# Mutating a minibinder against a bacterial acyltransferase

Target, a bacterial acyltransferase (possibly a single domain of it): MGAWSFLGNGVEIDCQGNITIGSHVLISPGCFITDHNHGTLADKRIDQQSCIAADIVIGDDVWLGTRSVILPGVTIGEGAVIAAGAVVNRDVHRYTVVAGIPARRIGQRDGKK

Starting minibinder, 86 residues: QPRRILRVKELADGRQVVIDVEAPLGVPSSAVNAALREANRGVAAGEVSPEFDAARPPDRPLSPAEERLREAARRGISVRAERLPQ

Computed backbone of the complex, before any changes:
């Protein structure tokens, strides 16, 4: 994790592959970041199926709002803002503001692309 | 690939502790999650040191909670706690 990053109370990072977090990242309280899921084939209980990992990359100067969730395989571009409570299941462009479940673009940061 | 879980616990005095649990593939997720919950509860209650590593030889008497976490390490579930700087 890069220099000057902040992790709020109750943040949990659950990693089976690779989760990369840049510098000056603000991870607000209660955020959950996971890079894997169980398999869901119907012929076994879910707890008996191996997990499937997909890497996560969080760029520099990103703000993860309170209790947001980052799902496997997501790249969050530099300067992005993830609103509180958002569930991010696909890449977020740099300097983009996303919100909701699933997260959707709702704007961009002022003064930048 | 080993599974690794980091969880941040804020203590009553406002200091933060990172709880770091690592286990090889093949250890059931329920066992890994139980170790994490036990470590988190123990740190919050003052029963597990915020500077604890279940894999290191002890340099002091361990609490019952710390002994249980050390026993989990013998089954491959490595538990550490580390206090973050203010």
């Amino acid at each position: 994790m890069g220099a000057w990053s902040f992790l709020g109370n109750g943040v949990e990072i659950d990693c089976q592959g690779n989760i990369t977090i840049g510098s000056h990242v603000l991870i607000s309280p209660g955020c959950f970041i996971t890079d894997h899921n169980h398999g869901t084939l119907a012929d076994k209980r879910i707890d008996q199926q191996s997990c499937i990992a997909a890497d996560i990359v969080i760029g520099d100067d990103v703000w993860l709002g309170t209790r947001s969730v980052i799902l496997p395989g997501v790249t969050i571009g530099e300067g992005a803002v993830i609103a509180a409570g958002a569930v991010v299941n696909r890449d977020v462009h740099r300097y983009t503001v996303v919100a909701g479940i699933p997260a959707r673009r709702i704007g961009q940061r002022d003064g930048k692309k | 690939q080993p599974r690794r879980i980091l969880r941040v616990k804020e203590l009553a005095d406002g200091r933060q502790v990172v709880i770091d649990v690592e286990a090889p593939l093949g250890v059931p997720s329920s066992a890994v999650n139980a170790a994490l919950r036990e470590a988190n509860r123990g740190v919050a209650a003052g029963e597990v040191s915020p500077e604890f590593d279940a894999a290191r030889p002890p340099d002091r008497p361990l609490s019952p909670a710390e002994e249980r976490l050390r026993e989990a390490a013998r089954r491959g579930i490595s538990v550490r706690a580390e206090r973050l700087p203010q």

The site comprised target strand residues G10 to C15 and H36, with loop residues S5 to N9 and Q16. The binder's first strand lay alongside it, with R4, L6 and V8 making backbone hydrogen bonds to target C15, I13, and G10 and V11, respectively.

Nothing here was measured: every structure and outcome is a computed prediction. At each step a script mutated the parent sequence, meaning the best design so far, and the variant was compared with that parent.

## Step 1: Position 16

The mutation was Q to W at position 16, in the binder's second strand, where glutamine hydrogen-bonded to the backbone of target L7. The variant ranked worse and was dropped. It could not be placed reliably on the target; the bulky indole may have fitted poorly beside the loop.

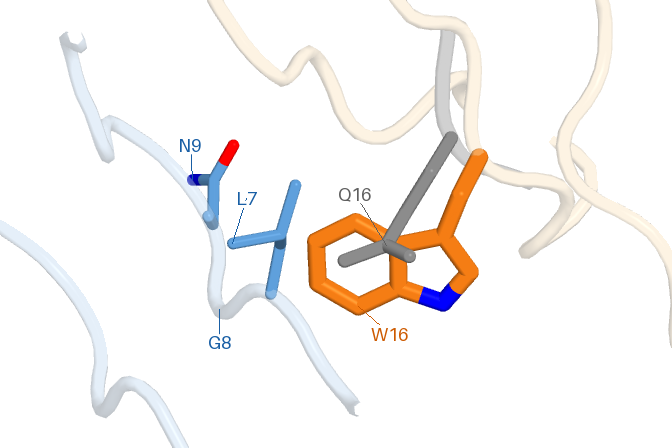
Q to W at position 16 near target L7, G8 and N9, with the old side chain gray, the new one orange and target residues blue. Throughout, dashed lines are the polar contacts of just the one model drawn; only those that persist from model to model count as bonds in the text.

## Step 2: Position 25

L to Q at position 25 altered a binder loop residue that grazed target Q16. Predicted binding was about the same, and the parent sequence stayed. The glutamine found no lasting partner, suggesting that the leucine's marginal contact had contributed little.

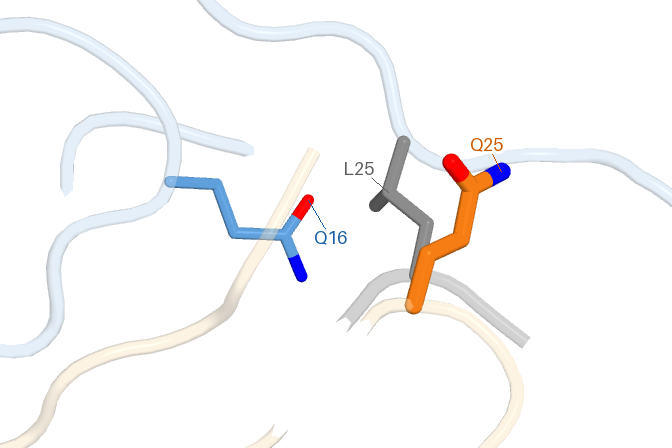
L to Q at position 25, with target Q16.

## Step 3: Position 2

At the start of the first strand, P to A at position 2 replaced a proline that lightly brushed target C15 and Q16. This was predicted to boost binding and was carried forward. Alanine made the same faint contacts, which left the gain unexplained. Removing proline's ring may have let the backbone form a more regular strand.

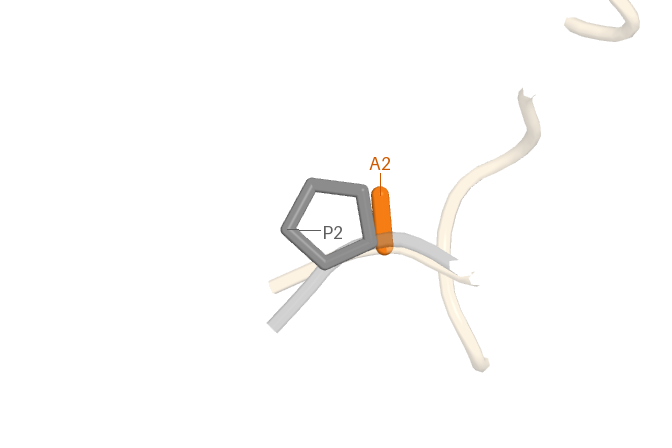
P to A at position 2, with no target residue near enough to be drawn.

## Step 4: Positions 9 and 40

K to L at position 9 came with N to H at position 40. Binder K9, in the first strand, skimmed target N9, while N40, in the first helix, had no consistent target contact. The pair ranked better and became the parent sequence.

Both new residues remained as peripheral as the old ones. Elsewhere, binder E10 and Q16 gained hydrogen bonds to target N9, while E10 lost its backbone bond to it. This step could not apportion credit between the mutations.

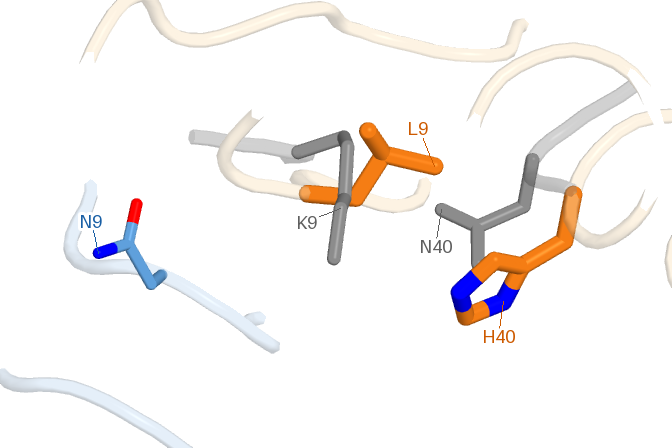
K to L at position 9 and N to H at position 40, with target N9.

## Step 5: Positions 5 and 10

I to Y at position 5 and E to H at position 10 both fell in the first strand. I5 had rested against target E12 and D14, and E10 had packed against and hydrogen-bonded to target N9. The result was a far poorer predicted binder and was discarded. No dependable binding geometry emerged. Losing a strand-favoring isoleucine, disturbing the N9 contact, or both could have been responsible.

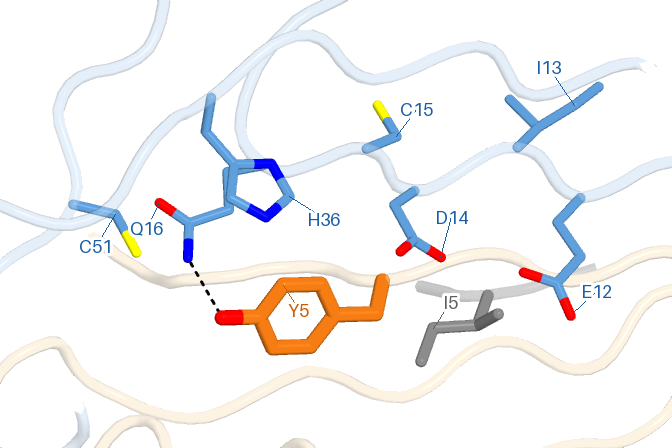
I to Y at position 5, with target residues including E12, D14 and H36.

## Step 6: Position 3

R to Y at position 3 removed a first-strand arginine that formed a salt bridge with target D14 and lay against target Q16. It was predicted to destabilize the complex greatly, so R3 stayed. The variant's placement was uncertain, but a neutral ring could not supply the positive charge that probably suited D14.

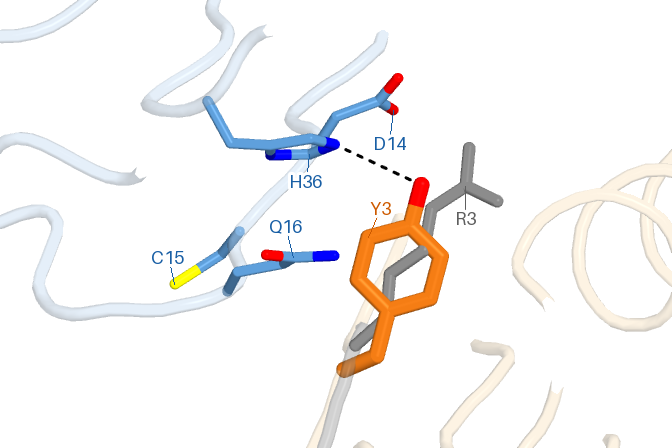
R to Y at position 3, with target D14, C15, Q16 and H36.

## Step 7: Position 16

Q to L at position 16 replaced the glutamine that now hydrogen-bonded to both target N9 and the backbone of target L7. The mutation was predicted to stabilize the complex and was kept.

Leucine packed against target N9, binder V8 made contact with target G8, and binder E10 recovered its backbone bond to N9. Since tryptophan had ranked worse here, the loop seemed to suit a moderately sized nonpolar side chain, even at the cost of glutamine's hydrogen bonds.

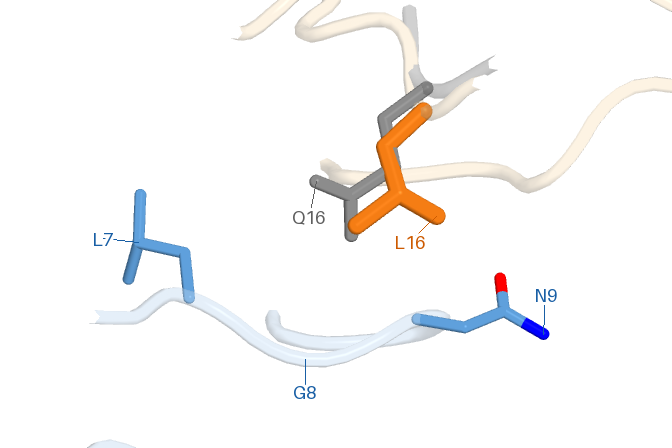
Q to L at position 16, with target L7, G8 and N9.

## Step 8: Positions 7 and 10

This step combined R to E at position 7 with E to L at position 10. In the first strand, R7 had formed a salt bridge with target E12, and E10 had met target N9 through packing and a backbone hydrogen bond. The variant ranked far worse and was set aside. Its contacts could not be assigned with confidence. Repulsion between the new glutamate and target E12 was a plausible cause, though inseparable from the effect of L10.

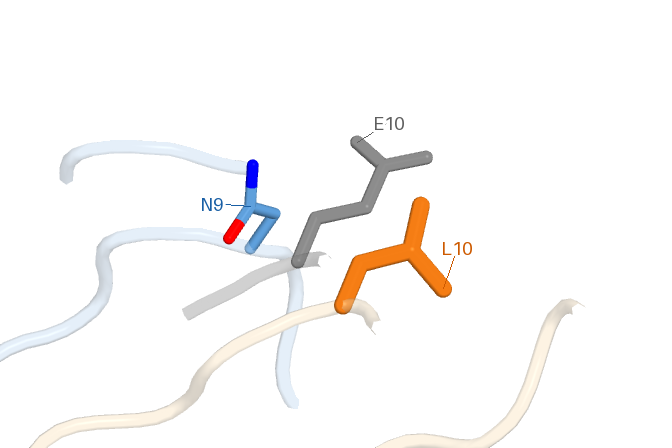
E to L at position 10, with target N9.

## Step 9: Position 36

In the first helix, L to Y at position 36 enlarged a residue that only just reached target E12. This was predicted to diminish binding sharply, and leucine was retained. No trustworthy arrangement of the complex resulted. So slight a contact hardly explained the loss; tyrosine may have crowded the binder's own fold or the interface edge.

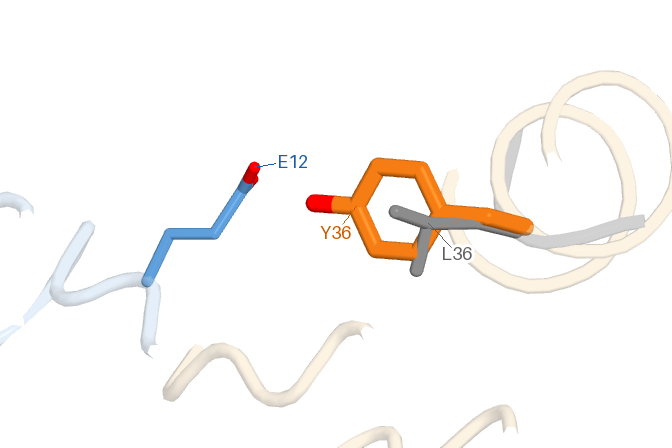
L to Y at position 36 near target E12, with the variant laid onto the parent's pose.

## Step 10: Position 25

L to A at position 25 shortened the loop leucine, which by now packed against target Q16. The ranking hardly moved, and the parent sequence was unchanged. Alanine did not maintain the contact. As with glutamine in step 2, losing it appeared to cost little.

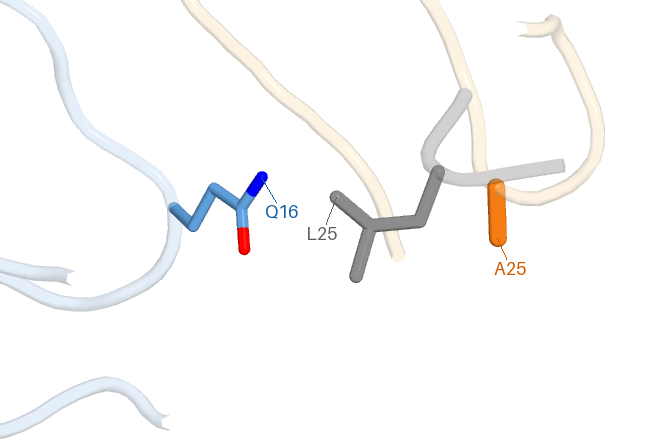
L to A at position 25, with target Q16.

## Step 11: Positions 3 and 84

R to K at position 3 was paired with L to F at position 84. R3 had engaged target D14 and Q16, while L84, in a loop near the binder's C terminus, grazed target L7. The double mutant was a much poorer predicted binder and was not kept. Its position on the target was unresolved. Lysine preserved the charge but may have lacked arginine's reach and hydrogen-bonding geometry; equally, phenylalanine may have been too bulky.

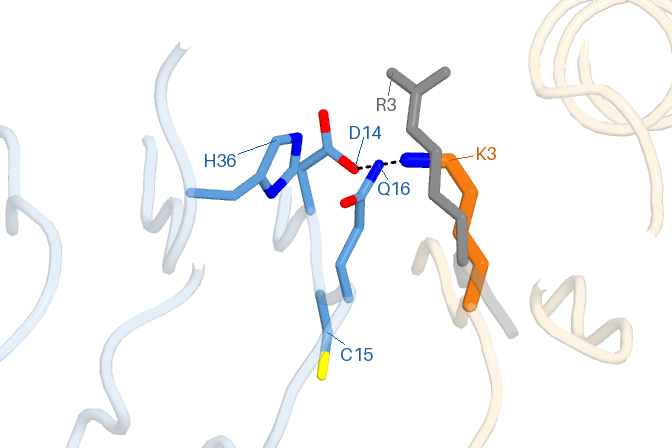
R to K at position 3, with target D14, C15, Q16 and H36.

## Step 12: Positions 8 and 10

The mutations were V to R at position 8 and E to L at position 10. V8 had nestled against target L7, G8 and V11 while pairing its backbone with G10 and V11; E10 had contacted target N9. Together they were predicted to destabilize the complex severely, and neither was retained.

The model gave no reliable docking. A long, charged arginine probably fitted poorly in valine's largely nonpolar surroundings. However, L10 was also present in step 8 and could have contributed to both losses.

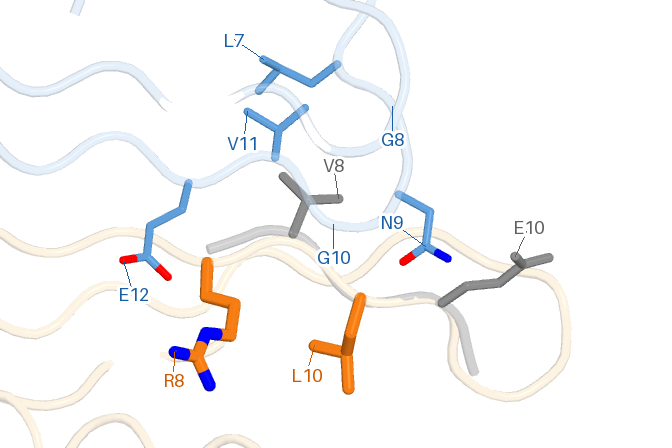
V to R at position 8 and E to L at position 10, laid onto the parent's pose, with target L7 through E12.

## Step 13: Position 9

L to K at position 9 restored the starting residue where leucine brushed target N9, leaving binder H40 in place. The reversion ranked far worse, so L9 stayed.

Lysine touched N9 just as lightly, and binder L84 even gained packing against target L7, so the contacts did not account for the drop. This isolated a benefit of leucine in the current parent, perhaps through stabilizing the binder's strand. The contribution of H40 remained unknown.

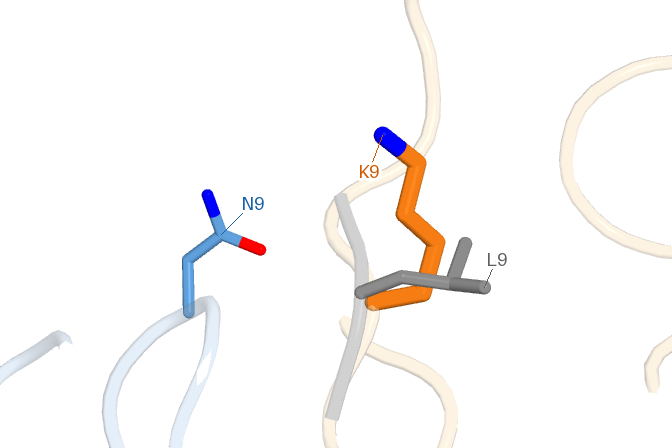
L to K at position 9, with target N9.

## Step 14: Position 3

R to D at position 3 reversed the charge of the residue that paired with target D14 and leaned on target Q16. The mutation was predicted to diminish binding greatly and was dropped. No binding mode could be trusted, but aspartate would be expected to repel D14. Every variant lacking R3 had now fared badly, consistent with an important salt bridge.

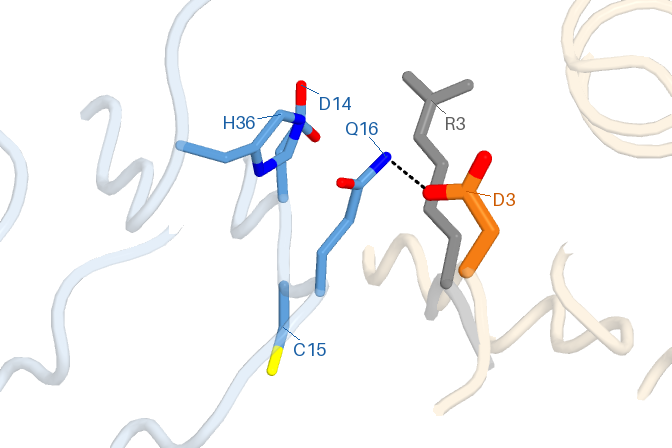
R to D at position 3, with target D14, C15, Q16 and H36.

## Step 15: Position 10

E to T at position 10 changed the glutamate that packed against target N9 and bonded to it through the backbone. The variant ranked worse, and E10 remained. Threonine kept the backbone bond and added another hydrogen bond to N9, but lost the packing. The longer side chain's contact may have been worth more than the added bond.

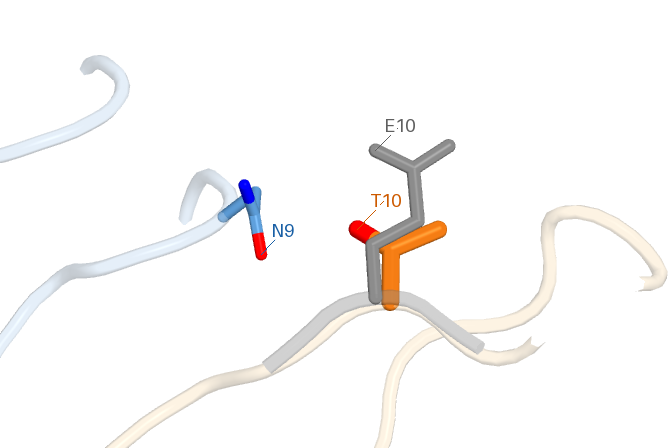
E to T at position 10, with target N9.

## Step 16: Positions 81 and 84

A to V at position 81 accompanied L to Q at position 84. A81, in the third strand, had no regular target contact, and L84 skimmed target L7. The pair was predicted to boost binding and entered the parent sequence.

Q84 packed against target F6 and L7 and hydrogen-bonded to the L7 backbone. Binder V8 also gained contact with target N9, and binder L16 with target F6. Glutamine's amide plausibly suited the exposed loop backbone, but V81, though still without a steady contact, may have stabilized its strand. Neither mutation was tested alone.

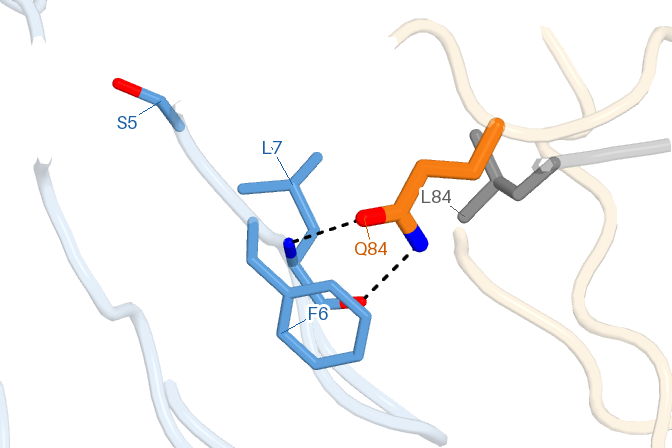
L to Q at position 84, with target S5, F6 and L7.

## Step 17: Position 1

Q to N at position 1 shortened the binder's N-terminal residue, which lightly touched target Q16. Predicted binding was essentially unchanged, and the parent sequence stood. Asparagine made no persistent contact, while binder E10 gained a hydrogen bond to target N9. The terminal side chain probably mattered little.

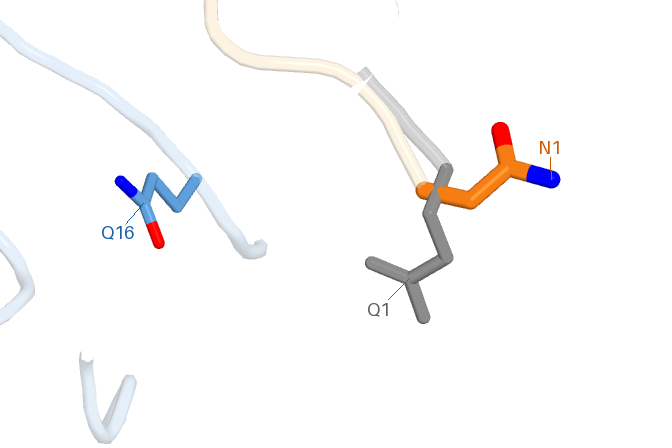
Q to N at position 1, with target Q16.

## The resulting design

The best design came from step 16 and ranked far better than the start, with a confidently predicted interface. It carried the new residues A2, L9, L16, H40, V81 and Q84.

Its sequence: QARRILRVLELADGRLVVIDVEAPLGVPSSAVNAALREAHRGVAAGEVSPEFDAARPPDRPLSPAEERLREAARRGISVRVERQPQ

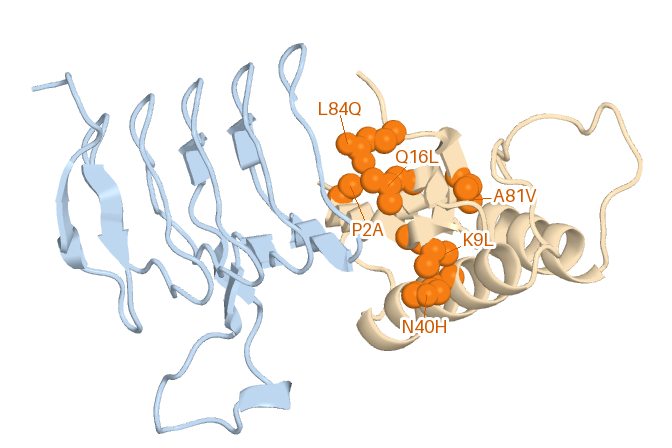
The whole final complex, with the target pale blue, the binder pale orange and side chains that differ from the start as orange spheres.

## What the target wants from a binder

The predictions favored a binder strand paired with the target's backbone through positions 4, 6 and 8. Along it, arginines at 3 and 7 matched the acidic target residues D14 and E12, and I5 lay against both. Binder L6 packed against target I13, and compact V8 fitted against target L7 to N9 and V11. The evidence was most direct for R3, since positions 5, 7 and 8 changed only in double mutants and positions 4 and 6 were never varied.

Around the target loop from F6 to N9, the predictions favored glutamate at binder position 10, leucine at 16, and glutamine at 84 in company with V81. They also preferred alanine to proline at 2 and leucine to lysine at 9, despite minimal target contact. Positions 1 and 25 tolerated the substitutions tried.

The predictions argued against tyrosine or aspartate at 3, tryptophan at 16, tyrosine at 36 and threonine at 10. With less certainty, they also argued against lysine at 3, an aromatic ring at 5 or 84, an acid at 7, arginine at 8, and histidine or leucine at 10.